Interviewer: What chemical problem does this site pose?

Designer: It mixes nonpolar side chains with charged ones, mostly lysines, across helices and loops. A binder must cover greasy surface while leaving those charges a partner or access to water. The target is an archaeal protein containing an AsnC/Lrp transcription regulator ligand binding domain.

Interviewer: Here is the target sequence: MQALVYIRTEPGKALKLLDAVKKVPGVHVAFATTGRFDIVARIEAADLKTLGDAIVSKIQKLPGVKYTETSLIVA

And the starting antibody Fv: VH: QVQLLESGAVLARPGTSVKISCKASGFSIKYYSIHWVKQRPGQGLEWIGGNDPNNGKIMYDPKFQGRVTITADTSTSTVFMELSSLRSEDTAVYYCARQWATIDMYWGQGTLVTVSS VL: DIQMTQSPSSLSASVGDRVTITCKASQDISDFLSWYQQKPEKAPKSLIYYAENLEDGVPSRFSGSGSGTDYTLTISSLQPEDFATYYCLQDKTDLFTFGGGTKVEIK

The two are predicted to dock like this:
Amino acid sequence: MQALVYIRTEPGKALKLLDAVKKVPGVHVAFATTGRFDIVARIEAADLKTLGDAIVSKIQKLPGVKYTETSLIVA
Amino acid sequence: QVQLLESGAVLARPGTSVKISCKASGFSIKYYSIHWVKQRPGQGLEWIGGNDPNNGKIMYDPKFQGRVTITADTSTSTVFMELSSLRSEDTAVYYCARQWATIDMYWGQGTLVTVSS
Amino acid sequence: DIQMTQSPSSLSASVGDRVTITCKASQDISDFLSWYQQKPEKAPKSLIYYAENLEDGVPSRFSGSGSGTDYTLTISSLQPEDFATYYCLQDKTDLFTFGGGTKVEIK
């Protein structure tokens, strides 16, 4: 399964955190963006539990991450 | 709870090979890189090599390239490091360590390898 | 690959002293630097990750700072249990590099 994970960072941290996000297991692509969120990543995981427990929860532990939202890709 | 349990101490002769195991529990090795680190008696830490969990690629420090092989058995959650053509300077403690995307570093207890002629 | 120069290689200090240890990278490592403490005959223990973030359970007298190529570990008031060897590690690239280590000894 695939998802888009949207990441809001602390001010000034987005480009540094982008390098760390690109090392995350299952990340296919990641971009720094403007708007409500600072980084968007497309992530592949085996199932919803893995996405939550092994990937998203650990992204939230990266220093400078304030908030994440996850959107499952359905088509 | 996270655990990395390494295999027991090894006494080996020069010119032979040693294979060290590192059994993981409390996490899936599929989502972590596993690294191997050498420390000679009284000396500093030297990185040997590690894997990238995204593509399965294994990188080795050029100093060890050609003598070291890192493998994994996901069915037993065990990572292996084999070092061949042993020499006296290979006498060291060998650590395995896991890492998640540059964070969450956790170390095994180390395996002493003694190479004696 | 990236060279890591750690200094000093050793130092002597008294309990209560402020101790600073530096690591310098041969190129920008973008805060991909961690600090480890190792006591004799023990595995290394993680202190600081991503340049400045304390691992859980690490006393607040430890702090990390720096950016780019220059990074510092500081112990604000040295305690008896802090006599150990300290290492930095860069993991910016796929070829990891440890600093040479700094042995902190009792004066």

How should I read the results?

Designer: All structures and binding effects come from computation, not measurement. H: and L: mark the heavy and light chains, each numbered sequentially, and target residues have no prefix. Each round is compared with the reference, the best design so far.

Interviewer: What does H:D104Y do in CDR-H3?

Designer: It is a large predicted loss. The aspartate forms a salt bridge with K58, and with tyrosine no reliable complex emerges. That lysine probably needs its negative partner.

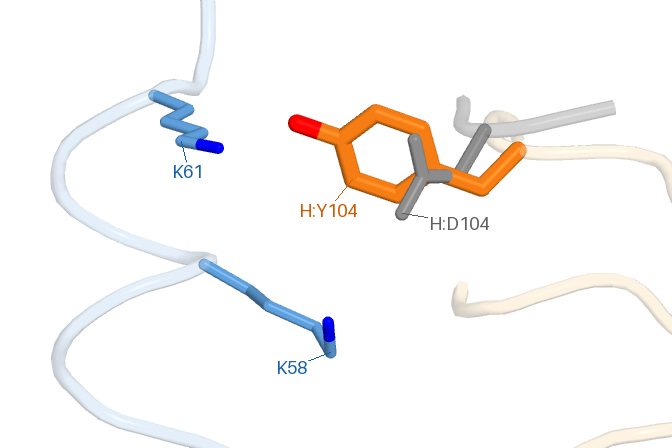
H:D104Y is shown near K58 and K61, with the old side chain gray, the new one orange and target residues blue. These views use one predicted model apiece and draw its polar contacts as dashes; some don't hold up in repeat predictions, and the text doesn't count them.

Interviewer: And L:F96W, in CDR-L3?

Designer: That is expected to help, and it becomes the reference. Neither ring touches the target consistently, so the contacts offer no explanation.

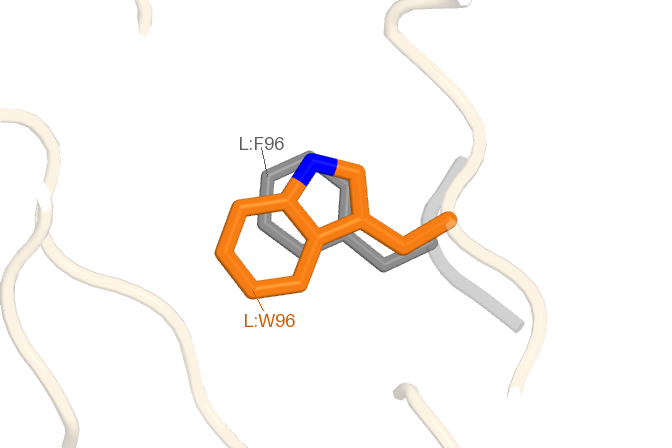
L:F96W is shown with no target residue close enough to draw.

Interviewer: What about H:W100L in CDR-H3?

Designer: It is a far poorer predicted binder. Tryptophan lies against V24, P25, I55, K58, I59 and L62, and hydrogen-bonds to the A54 backbone. Leucine gives no dependable placement, perhaps because it covers less surface and cannot donate that bond.

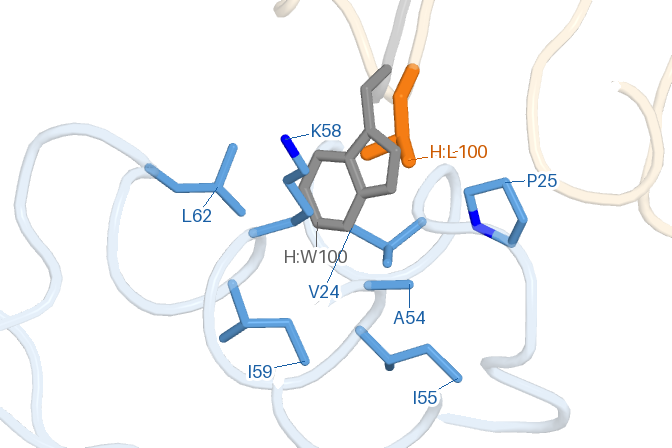
H:W100L is shown with V24, P25, A54, I55, K58, I59 and L62.

Interviewer: How does H:S33Q fare in CDR-H1?

Designer: Predicted binding is about unchanged, so the reference stays. Serine has no steady contact, and glutamine only grazes K23. H:N54 adds a hydrogen bond to the V27 backbone, without evident benefit.

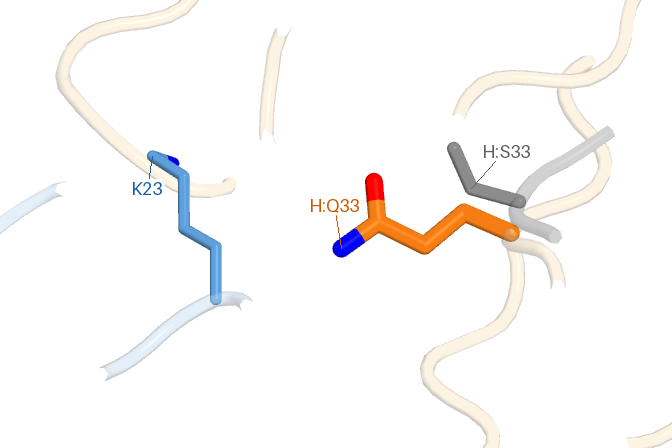
H:S33Q is shown beside K23.

Interviewer: What happens with L:Y50F in CDR-L2?

Designer: A predicted gain, and it carries forward. Both rings rest on P63. The starting design's hydrogen bond from tyrosine to the K16 backbone is already absent in the reference, so removing the hydroxyl may spare the cost of burying an unpaired polar group.

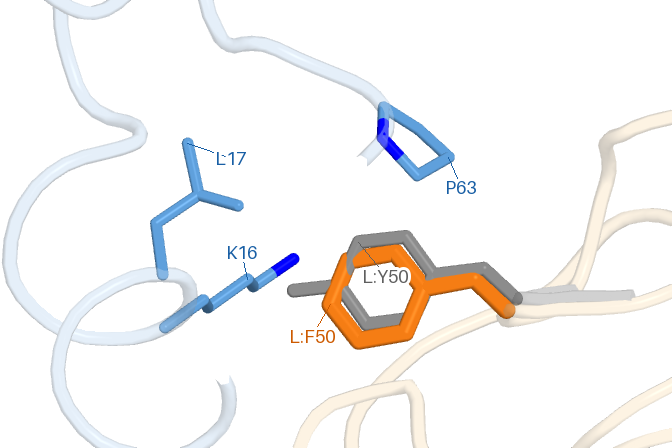
L:Y50F is shown with K16, L17 and P63.

Interviewer: Take H:Y31F in CDR-H1 together with H:N54K in CDR-H2.

Designer: The pair is predicted to be roughly neutral and is not kept. The ring at H:31 shifts from P25 and T50 to T50 and A54. Asparagine's contact with P25 and hydrogen bonds to the V24 and G26 backbone give way to lysine brushing K22, V24, P25 and V27. One edit could be offsetting the other.

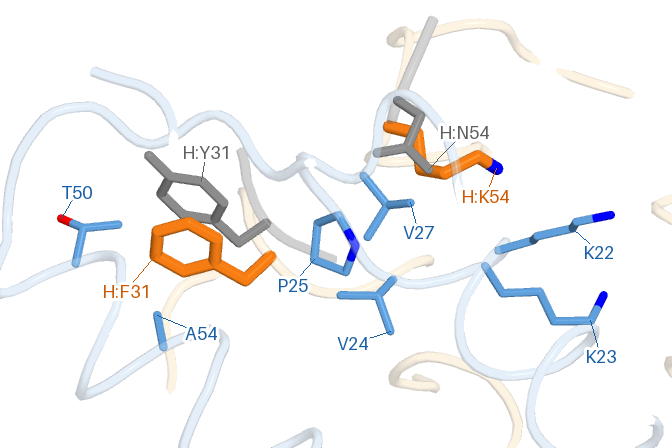
H:Y31F and H:N54K are shown with K22, K23, V24, P25, V27, T50 and A54.

Interviewer: And L:F32Q in CDR-L1 with L:K92Y in CDR-L3?

Designer: Together they make a better predicted binder, the new reference. At L:32, packing against D19, A20 and K23 becomes a hydrogen bond to K23. At L:92, a salt bridge to D19 becomes packing against it, while the backbone bond to K23 persists.

Elsewhere, L:S30 now touches and hydrogen-bonds to D19, and H:Y31 reaches A54. The polar partners may be better arranged, but neither edit can be credited alone.

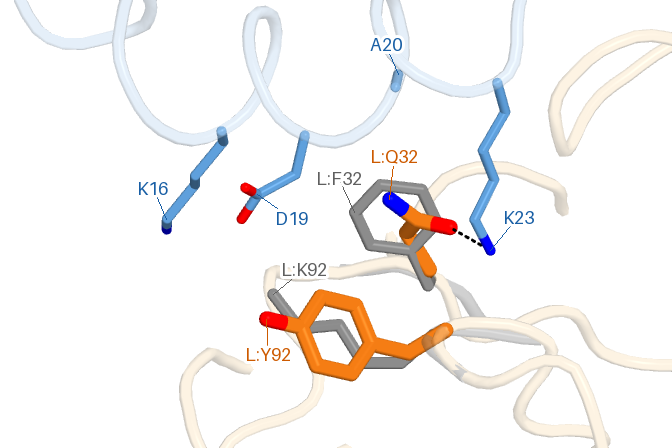
L:F32Q and L:K92Y are shown with K16, D19, A20 and K23.

Interviewer: What does H:W100F do?

Designer: It is expected to hurt. Phenylalanine keeps V24, P25 and K58 but loses I55, I59, L62 and the A54 hydrogen bond. H:P53 also takes over from H:Y31 against P25. A single ring seems too small to span this patch, so tryptophan stays.

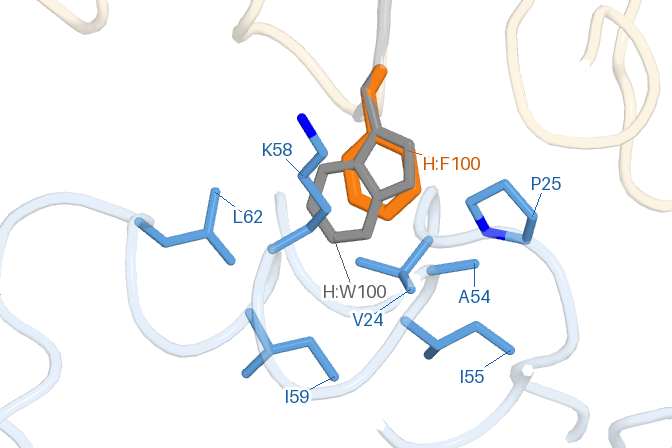
H:W100F is shown with V24, P25, A54, I55, K58, I59 and L62.

Interviewer: How about H:W100Y with its neighbor H:A101D?

Designer: The predicted loss is large. The reference has tryptophan across the nonpolar patch and alanine against K23 and V24, whereas this variant has no trustworthy binding arrangement. A smaller ring and a charge beside valine are both plausible causes.

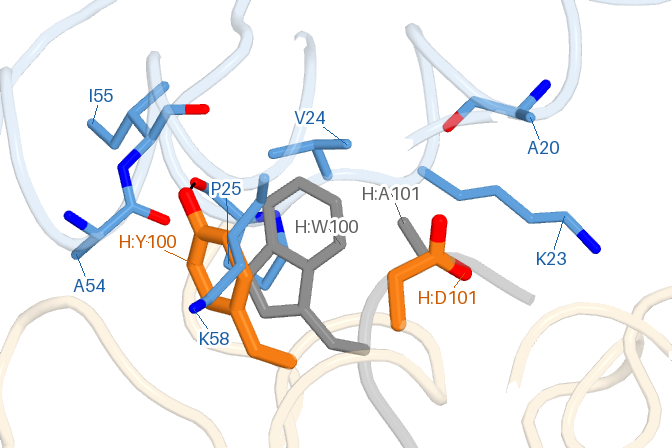
H:W100Y and H:A101D are shown with A20, K23, V24, P25, A54, I55 and K58.

Interviewer: What comes of H:Y31S plus H:T102R in CDR-H3?

Designer: They are expected to hurt badly. Tyrosine covers P25, T50 and A54, and threonine just skims A20. The edited complex is too uncertain to read. Serine may leave surface uncovered, or arginine may sit poorly among the target's lysines.

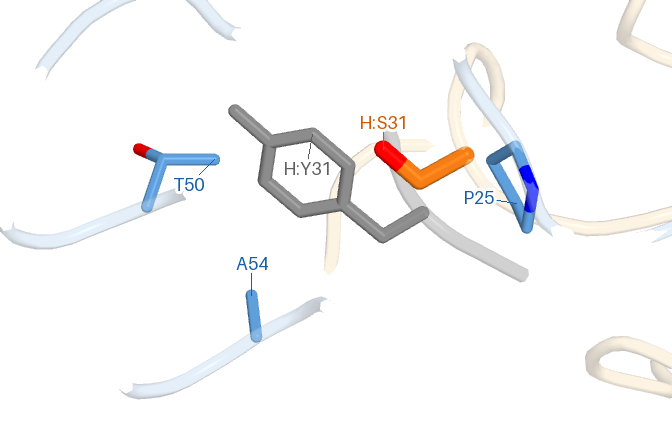
H:Y31S is shown with P25, T50 and A54.

Interviewer: And L:S30F, in CDR-L1?

Designer: That gives a much poorer predicted binder. Serine's hydrogen bond and packing with D19 disappear, and phenylalanine only brushes K16. H:W100 also loses L62, and L:F50 loses K16. A bulky nonpolar ring seems a poor match for the aspartate.

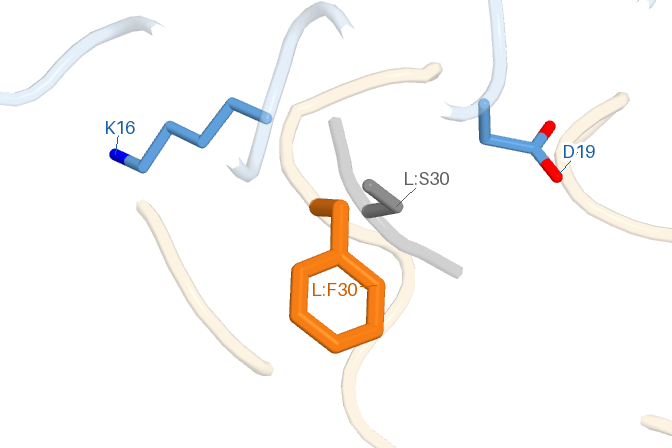
L:S30F is shown with K16 and D19.

Interviewer: What about combining H:Y31K and L:F50I?

Designer: A large predicted loss follows, with no credible placement on the target. In the reference, H:Y31 covers P25, T50 and A54, while L:F50 lies against K16, L17 and P63. Losing either flat ring might be responsible.

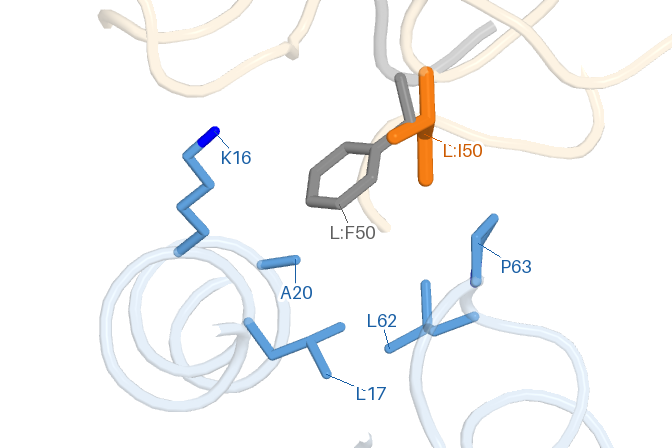
L:F50I is shown with K16, L17, A20, L62 and P63.

Interviewer: How does L:S30D fare?

Designer: It is expected to hurt severely. Where serine hydrogen-bonds to D19, aspartate brings another negative charge close, so repulsion is a likely cause. L:F50 loses its contact with K16 too.

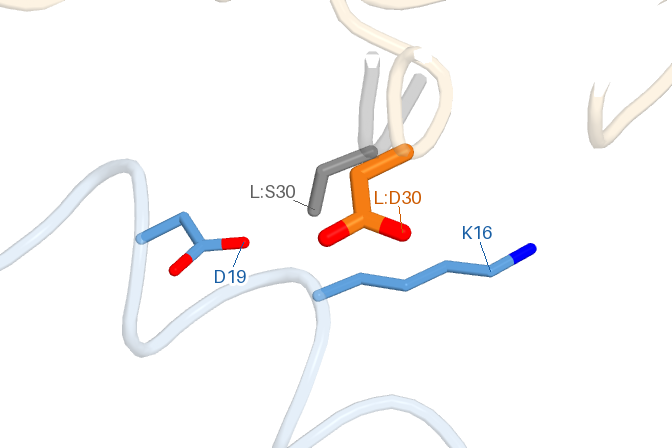
L:S30D is shown with K16 and D19.

Interviewer: And L:S30H?

Designer: Also a predicted loss, though milder. Histidine keeps a hydrogen bond to D19 but lacks serine's packing, and H:Y31 loses A54. Taken together, these substitutions suggest the position needs both a donor and a small size. Serine stays.

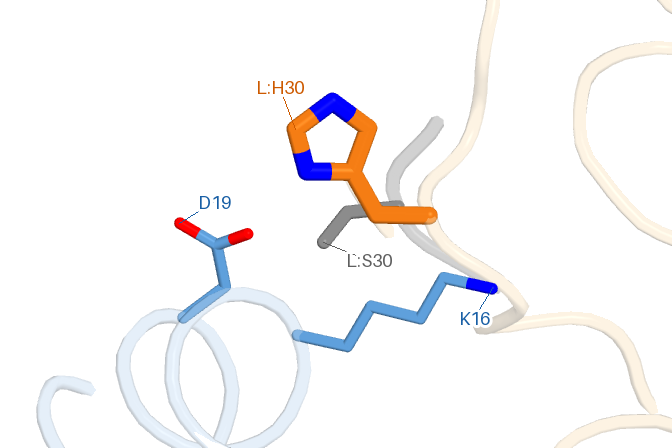
L:S30H is shown with K16 and D19.

Interviewer: What does H:I103V change in CDR-H3?

Designer: Predicted binding holds about level, and the reference stays. Both side chains touch L62, so isoleucine's extra carbon appears dispensable.

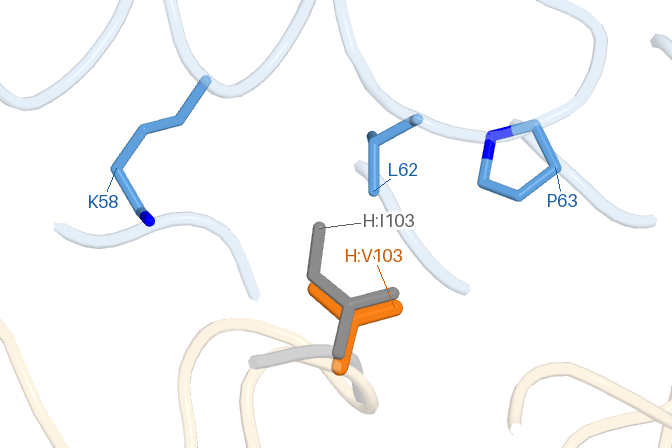
H:I103V is shown with K58, L62 and P63.

Interviewer: What about H:W100D?

Designer: It is a far poorer predicted binder. Tryptophan's broad packing and bond to A54 give way to no convincing complex. Although K58 is nearby, a short, charged side chain presumably cannot cover the nonpolar surface.

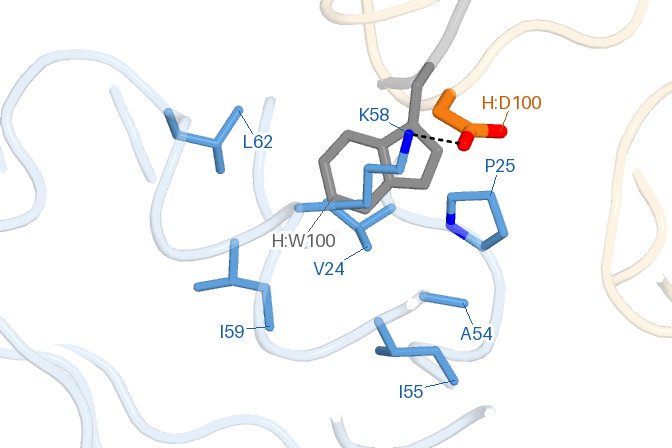
H:W100D is shown with V24, P25, A54, I55, K58, I59 and L62.

Interviewer: Which design comes out best overall?

Designer: The one carrying L:F96W, L:Y50F, L:F32Q and L:K92Y, with the heavy chain unchanged. It is a far better predicted binder than the start, and its interface is modelled with confidence.

Its sequence is: VH: QVQLLESGAVLARPGTSVKISCKASGFSIKYYSIHWVKQRPGQGLEWIGGNDPNNGKIMYDPKFQGRVTITADTSTSTVFMELSSLRSEDTAVYYCARQWATIDMYWGQGTLVTVSS VL: DIQMTQSPSSLSASVGDRVTITCKASQDISDQLSWYQQKPEKAPKSLIYFAENLEDGVPSRFSGSGSGTDYTLTISSLQPEDFATYYCLQDYTDLWTFGGGTKVEIK

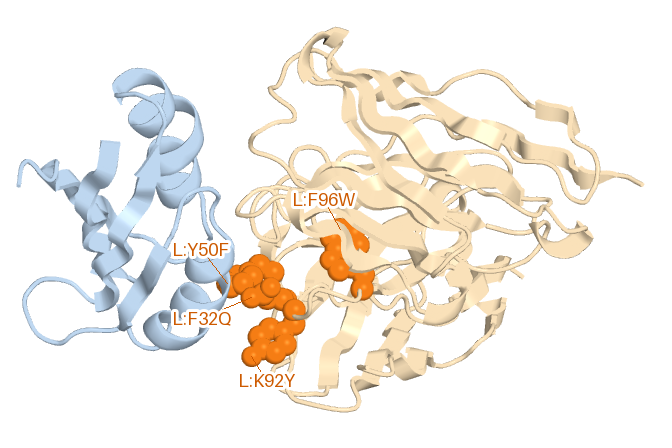
The whole final complex shows the target in pale blue, the binder in pale orange and the changed side chains as orange spheres.

Interviewer: So what does this target want from a binder?

Designer: The predictions favor tryptophan at H:100, spanning the nonpolar patch and bonding to the A54 backbone, with aspartate at H:104 pairing with K58. They favor phenylalanine at L:50 against K16, L17 and P63, and small, neutral serine at L:30 facing D19. L:Q32 and L:Y92 are favored as a pair around K23 and D19, and L:W96 for reasons that remain unclear.

The modelled interface also keeps salt bridges from L:D31 to K16 and L:E52 to K13, though no edit probes them. An aromatic ring at H:31 looks prudent, but the evidence comes only from paired edits, while H:103 accepts isoleucine or valine. The predictions argue against shrinking H:W100, removing the partner of K58, or putting bulk or negative charge at L:30.